Researcher: The target is TsaE, a bacterial tRNA threonylcarbamoyladenosine biosynthesis protein: MGSPADLASWTAGFITRSGEETERAAEAFAALLPPDTVLTLEGDLGTGKTTFVRGLVRGLGVTGDITSPSFALLNVHEGRRQVFHVDAYRLQAGAGLDDLMIWDVARSPWNVLVEWPERVATHLPRGLWKLKASILADGGHRYDLTLPG

The starting design is a 70-residue minibinder: QPLSYVEIWFKSLLENKESLELVKKYIPGVDLSKIKTKEEIKEFRKKLFEEFREKGVPLPGVFQIPRPKQ

Structure prediction before any mutation:
Amino acid sequence: MGSPADLASWTAGFITRSGEETERAAEAFAALLPPDTVLTLEGDLGTGKTTFVRGLVRGLGVTGDITSPSFALLNVHEGRRQVFHVDAYRLQAGAGLDDLMIWDVARSPWNVLVEWPERVATHLPRGLWKLKASILADGGHRYDLTLPG
Amino acid sequence: QPLSYVEIWFKSLLENKESLELVKKYIPGVDLSKIKTKEEIKEFRKKLFEEFREKGVPLPGVFQIPRPKQ
Repeated sequence: MGSPADLASWTAGFITRSGEETERAAEAFAALLPPDTVLTLEGDLGTGKTTFVRGLVRGLGVTGDITSPSFALLNVHEGRRQVFHVDAYRLQAGAGLDDLMIWDVARSPWNVLVEWPERVATHLPRGLWKLKASILADGGHRYDLTLPG
Repeated sequence: QPLSYVEIWFKSLLENKESLELVKKYIPGVDLSKIKTKEEIKEFRKKLFEEFREKGVPLPGVFQIPRPKQ
């Protein structure tokens, strides 16, 4: 049983058993995520990515209301870190991250969170962190972190 | 030619009364009707973001890029 504040627990595969646990674990994970870093989240519908993002954004010190659902391609949050949340599911064919004008306005310390990263047509930056969400046979949710390099 | 994402954003901004009120409040005297080209829209978005950040205005919806219309 690993701690959500320990990087090795995530690279070994972190398991949660409720949405509440996922949100709290993601909030703890925020302390591990370096500033000025892109994080991608892979996983099918129902794997808990939205719940994870909500906890993560809170843990990155975002101020304001983050409890409302978003249907946008890009949301920008301000707080201790500037957070750009990209939901690439409906991204136009041939589009990439650069088309969302993130780099024009990004100021350190920032993070970019990309759901559905496989739909991004242009290069993802080097040094990105990757999380893959999956559902276990017993119904648990598993999050596997891959670090750059 | 389909609209770029920055043009979609600007159109959405012009259609949102709450966002327009905040733009006028924090950038008084701006003439949005003179912002026409894609490059002018990009520059305006950057300046707007910098102004809101400088003044501590946490308005996530203002900079949201909506899904394109069907």

Where do they meet?

Modeller: Binder helix 1 lies against target Leu73, Leu91, Gln92 and Asp99 to Met101. Helix 3 reaches target Met101, Val105 and Arg107, and the binder's C-terminal loop follows the target strand from Leu73 to Val76. These structures and all shifts in binding are predictions, not measurements.

Researcher: Binder Lys46, in helix 3, rests on target Val105. What does K46R do?

Modeller: It ranks higher and becomes the parent sequence, on which further changes are made. Arg46 only grazes target Asp104 and Val105, but binder Trp9 and Arg45 gain contacts with target Met101, and binder Arg53 forms a salt bridge with target Glu78. The benefit may be indirect.

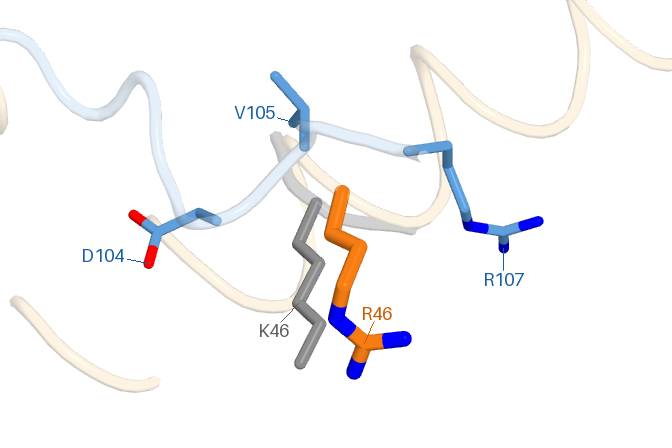
K46R, with the old side chain gray, the new one orange, and target Asp104, Val105 and Arg107 blue. Only one of the repeated predictions is pictured each time, with dashes for its possible hydrogen bonds; the text counts only contacts that most of the models share.

Researcher: Binder Tyr5, in helix 1, nestles among target Leu73, Leu91, Asp99 and Leu100 and hydrogen-bonds to the Gln92 backbone. And Y5M?

Modeller: Predicted binding is far weaker, with no reliable placement of the binder. This particular parent sequence may depend on the ring or its hydroxyl.

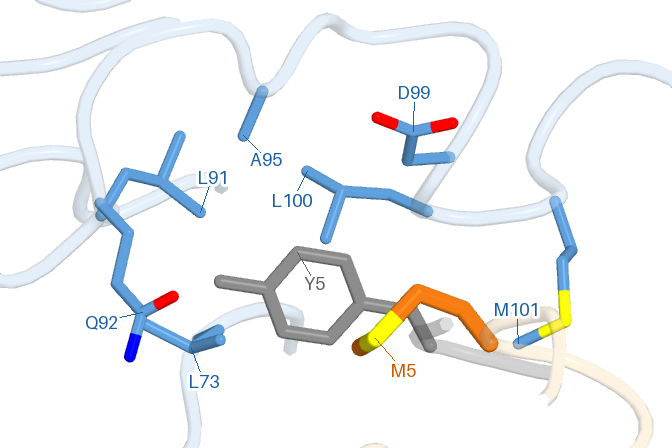
Y5M beside target Leu73, Gln92 and Leu100.

Researcher: What about R46M, replacing that light touch on target Asp104 and Val105?

Modeller: The mutant ranks lower. Met46 meets target Asp104, but the recently gained contacts with target Met101 disappear, suggesting that arginine helps position its neighbours.

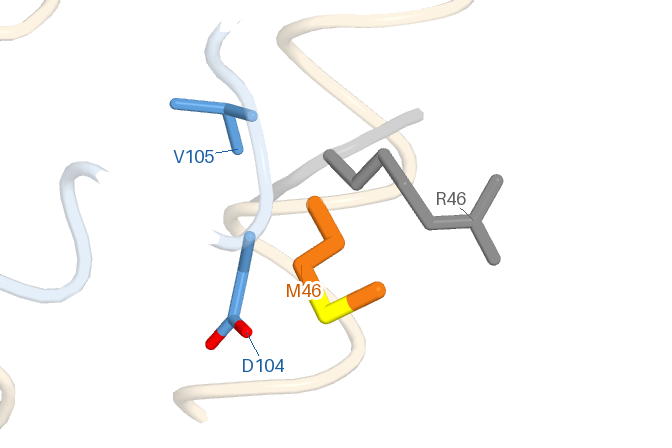
R46M with target Asp104 and Val105.

Researcher: In the binder's loop, Gln64 touches target Asn75 and hydrogen-bonds to the Val76 backbone. How does Q64M fare?

Modeller: The calculation strongly disfavors it and finds no convincing complex. Methionine probably cannot replace that polar link to the strand.

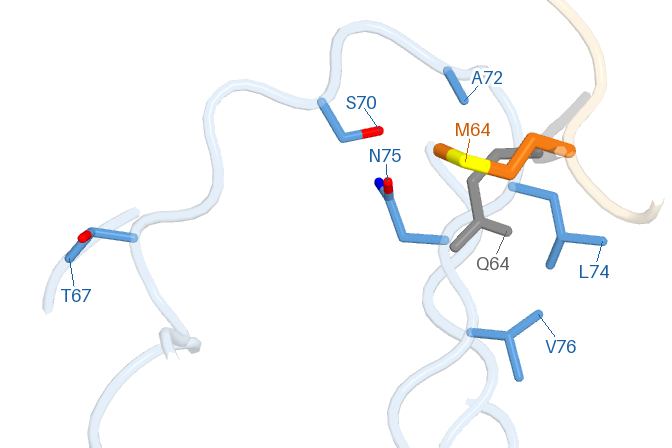
Q64M near target Leu74, Asn75 and Val76.

Researcher: And Y5V, where the tyrosine lies among the target's leucines?

Modeller: Predicted affinity is far lower, and the binding geometry is uncertain. Short, branched valine may be unable to span that patch.

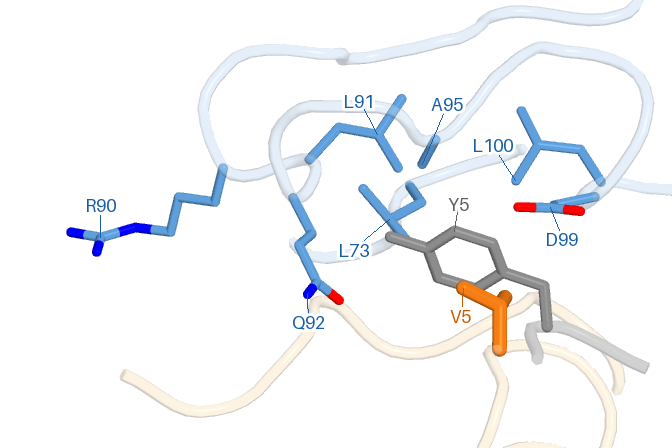
Y5V with target Leu73, Leu91 and Leu100.

Researcher: In the binder's tail, Pro66 brushes target Leu73 and Gln70 contacts target Arg90. What do P66G and Q70G do together?

Modeller: They rank far lower, without a dependable pose. The glycines may loosen the tail, though neither change is tested alone.

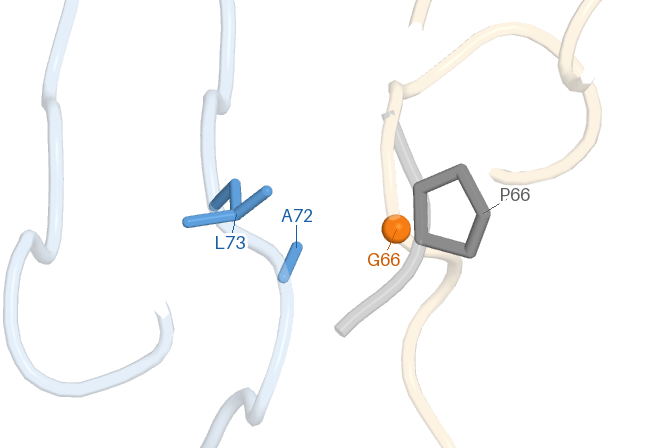
P66G beside target Ala72 and Leu73.

Researcher: Binder Arg53, in helix 3, pairs with target Glu78, bonds to the Val105 backbone and lies against Arg107 despite their like charges. What about R53F?

Modeller: Predicted binding is weaker. Phe53 still touches target Arg107, but losing the polar links probably outweighs any relief from repulsion.

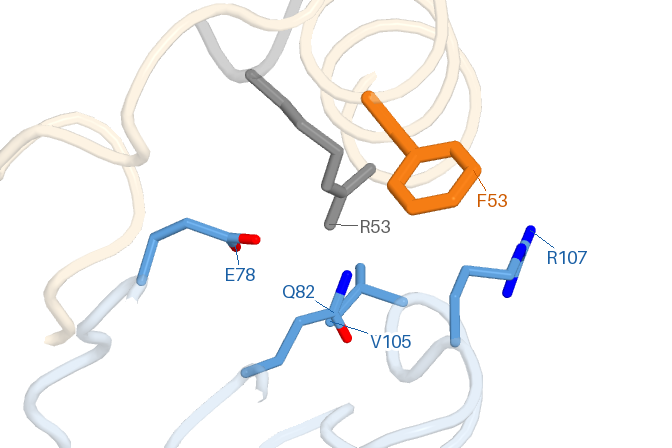
R53F with target Glu78, Val105 and Arg107.

Researcher: Binder Pro68, in the tail, scarcely reaches target Arg90. How does P68I compare?

Modeller: It is disfavored by the calculation. Ile68 reaches target Gln92, but binder contacts with target Met101, Val105 and Ser70 are lost. Proline may help set the tail's course.

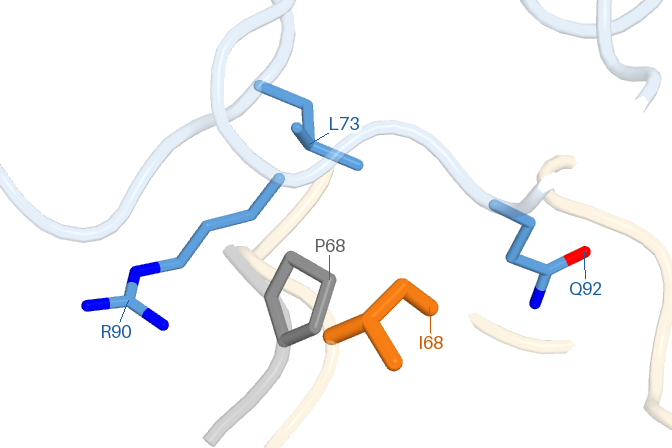
P68I near target Leu73, Arg90 and Gln92.

Researcher: Binder Arg45, in helix 3, leans on target Met101 and bonds to its backbone. What happens with R45P?

Modeller: Predicted affinity is lower. Pro45 keeps the packing without the bond, and binder Gln64 loses its hold on target Asn75 and Val76. Proline may distort the helix.

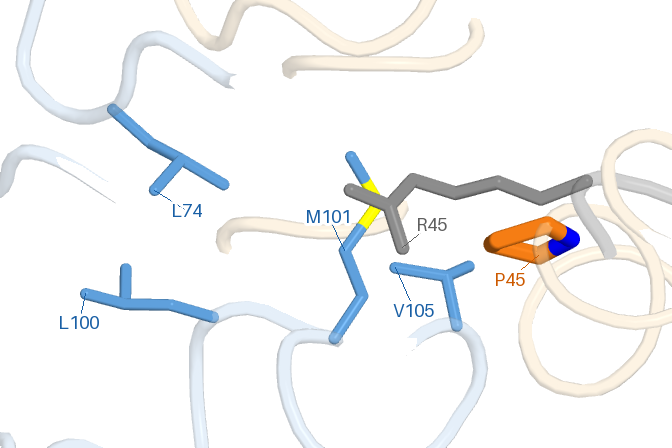
R45P beside target Met101 and Val105.

Researcher: Near the binder's N-terminus, the Leu3 backbone bonds to target Gln92, while binder Gln64 holds target Asn75 and Val76. What of L3T with Q64Y?

Modeller: The pair ranks far lower, leaving no trustworthy arrangement. Tyrosine may be too bulky beside the strand, but L3T could also contribute.

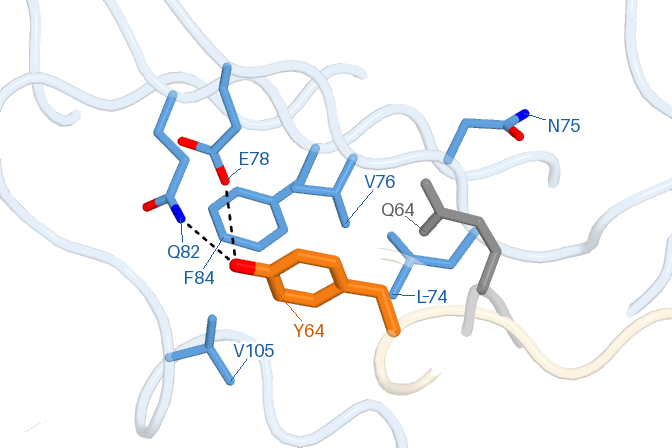
Q64Y with target Leu74, Asn75 and Val76.

Researcher: And R45F with P68E, replacing the arginine on target Met101 and the proline near target Arg90?

Modeller: Predicted binding is much weaker, and the complex is too uncertain to read contacts from. Losing either the arginine's polar group or the proline's stiffness could matter.

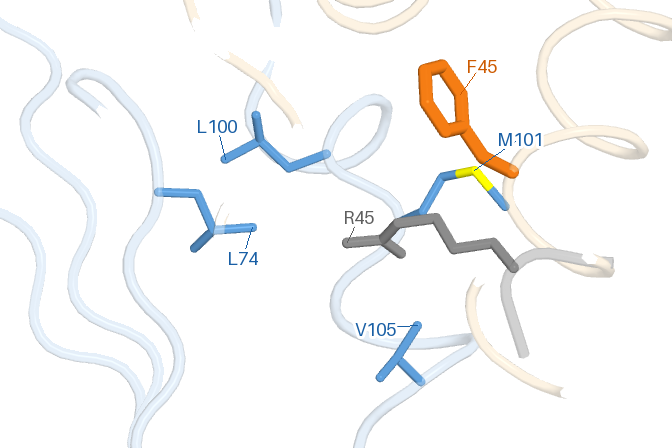
R45F near target Leu100, Met101 and Val105.

Researcher: Binder Val6, in helix 1, touches target Met101. Binder Arg67, in the tail, lies along target Ser70, Phe71 and Ala72, bonding to the Ser70 backbone. What do V6P and R67P give?

Modeller: The calculation favors this mutant, and both changes join the parent sequence. Pro6 stays on target Met101, now joined by binder Lys42, while Pro67 meets target Phe71, Ala72 and Arg90. Added rigidity may help, but neither proline can be credited alone.

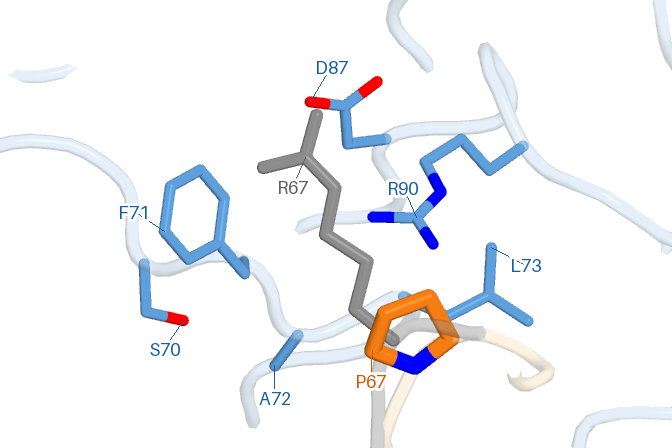
R67P with target Phe71, Ala72 and Arg90.

Researcher: Binder Gln64 still contacts target Asn75 and the Val76 backbone. What about Q64D?

Modeller: Predicted affinity is higher, so the change is kept. Asp64 preserves those contacts, adds a hydrogen bond to target Asn75 and touches target Leu74. A shorter hydrogen-bond acceptor seems to fit this strand more closely.

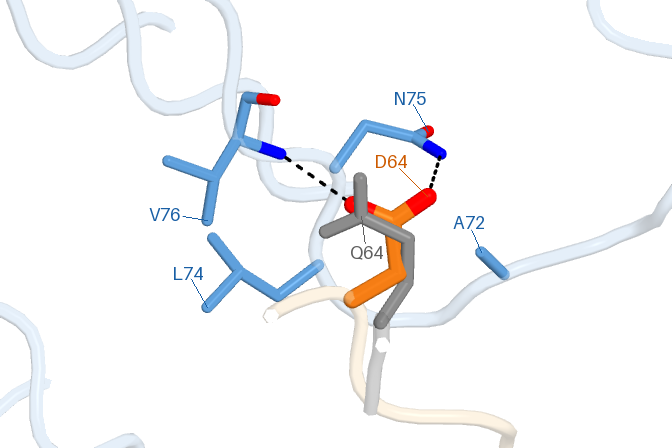
Q64D beside target Leu74, Asn75 and Val76.

Researcher: Binder Pro60, in the loop, has no lasting contact with the target. And P60K?

Modeller: It ranks higher and is carried forward. Lys60 has no steady partner either. Binder Leu59 gains target Val76 and binder Phe49 leaves target Glu78, but the contacts do not clearly explain the result.

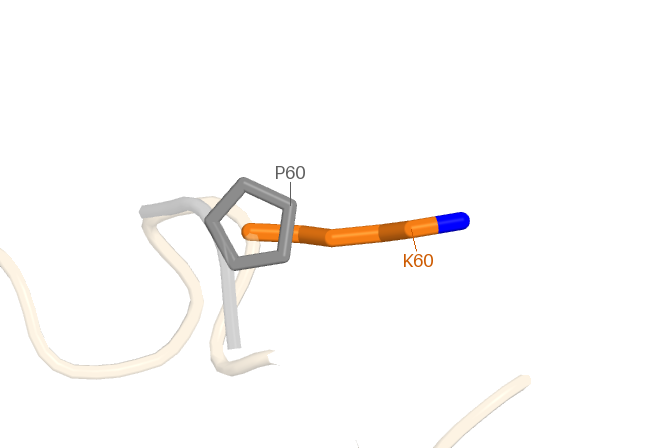
P60K, with no target residue near enough to draw.

Researcher: Binder Lys42 and Arg45, in helix 3, both rest on target Met101. How do K42R and R45Y fare?

Modeller: Together they are strongly disfavored by the calculation. Both retain that contact, and binder Arg42 and Arg46 form salt bridges with target Asp104. However, the binder shifts: its Asp64 loses target Leu74 and the bond to Asn75, and its Tyr5 loses a bond to target Gln92. Those losses may outweigh the bridges.

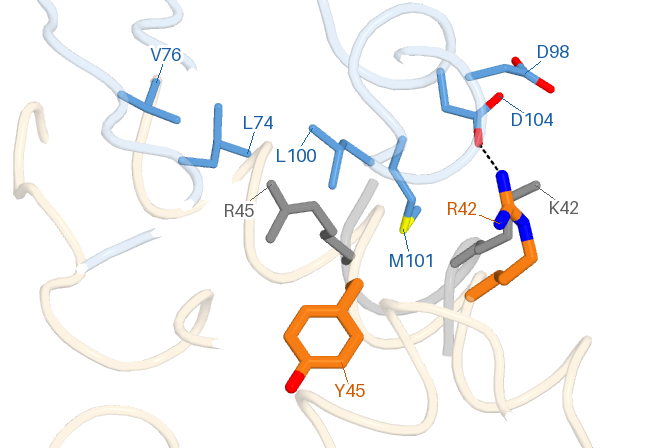
K42R and R45Y with target Leu100, Met101 and Asp104.

Researcher: Binder Trp9, in helix 1, shares target Met101 with binder Arg45. What about W9V with R45Y?

Modeller: Predicted binding is far weaker. Both new residues touch target Met101, yet binder Asp64 and Tyr5 suffer the same losses. That casts suspicion on the shared R45Y without isolating it.

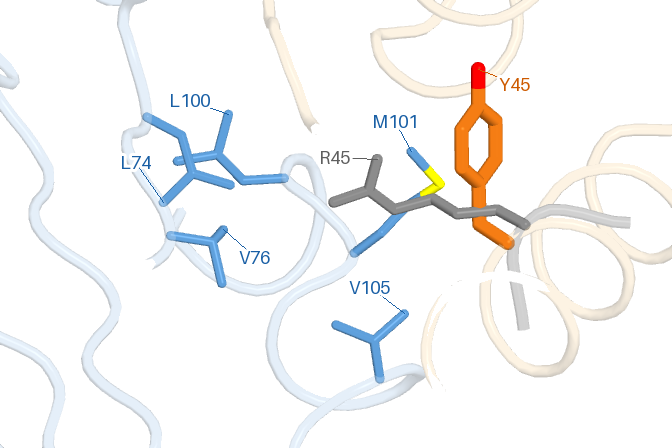
R45Y near target Leu74, Met101 and Val105.

Researcher: Binder Tyr5 still sits among the target's leucines, now bonding to both the backbone and side chain of target Gln92. What does Y5M do in this parent sequence?

Modeller: Predicted affinity is essentially unchanged, and tyrosine stays. Met5 covers target Leu73, Gln92, Asp99 and Leu100 without those bonds. The changes adopted since the earlier Y5M mutant may have reduced the dependence on tyrosine.

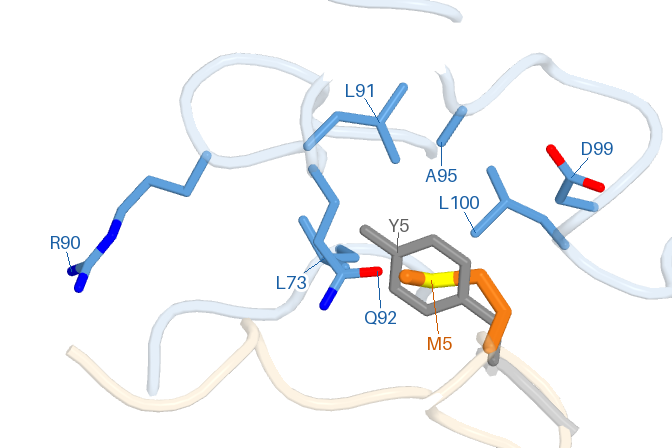
Y5M with target Leu73, Gln92, Asp99 and Leu100.

Researcher: Binder Phe49, in helix 3, contacts target Val105, and binder Leu59, in the loop, contacts target Val76 and Glu78. What of F49S with L59H?

Modeller: The mutant ranks about level, and neither change is kept. Ser49 still meets target Val105, and His59 target Glu78. Binder Arg45 and Phe63 also reach target Val105, perhaps compensating for the missing ring.

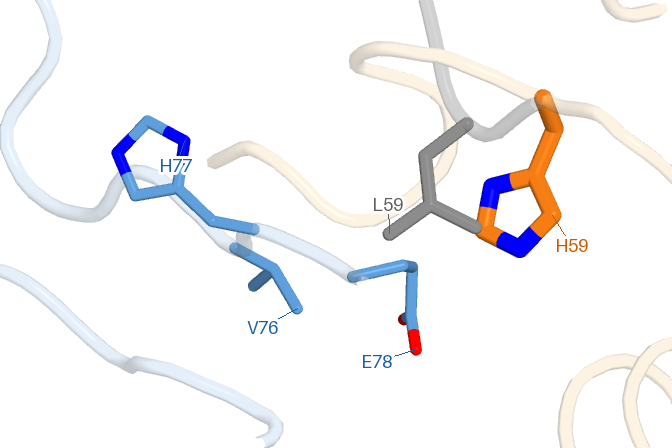
L59H beside target Val76, His77 and Glu78.

Researcher: Which design ranks highest overall?

Modeller: The one carrying V6P, K46R, P60K, Q64D and R67P, with a confidently modelled interface and far stronger predicted binding than the start: QPLSYPEIWFKSLLENKESLELVKKYIPGVDLSKIKTKEEIKEFRRKLFEEFREKGVPLKGVFDIPPPKQ

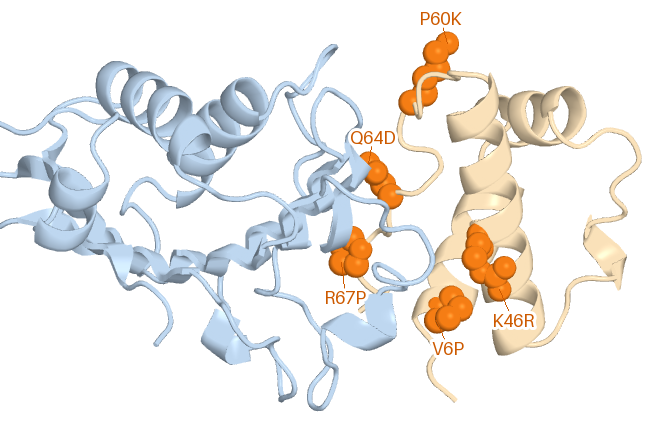
The whole final complex, with the target pale blue, the binder pale orange and side chains that differ from the start as orange spheres.

Researcher: What does this target want from a binder?

Modeller: The predictions favor a loop paired with the target strand from Leu73 to Val76. Binder Ile65 supplies backbone hydrogen bonds and hydrophobic packing, and position 64 does best with a short polar acceptor, aspartate. Prolines at binder positions 66 to 68 appear to suit the tail.

In helix 1, they favor a large side chain at position 5 against the target's leucines. Tyrosine is the safer choice, since methionine matches it only in the later background. Binder Pro6, Trp9, Lys42 and Arg45 offer nonpolar surfaces to target Met101. Along helix 3, arginine is preferred at 45, 46 and 53, and Glu50 pairs with target Arg107.

The calculation argues against valine at binder position 5, methionine at 64 and proline at 45. Aromatics at 45 or 64 and glycines in the tail also look unfavorable, though that evidence comes only from paired changes.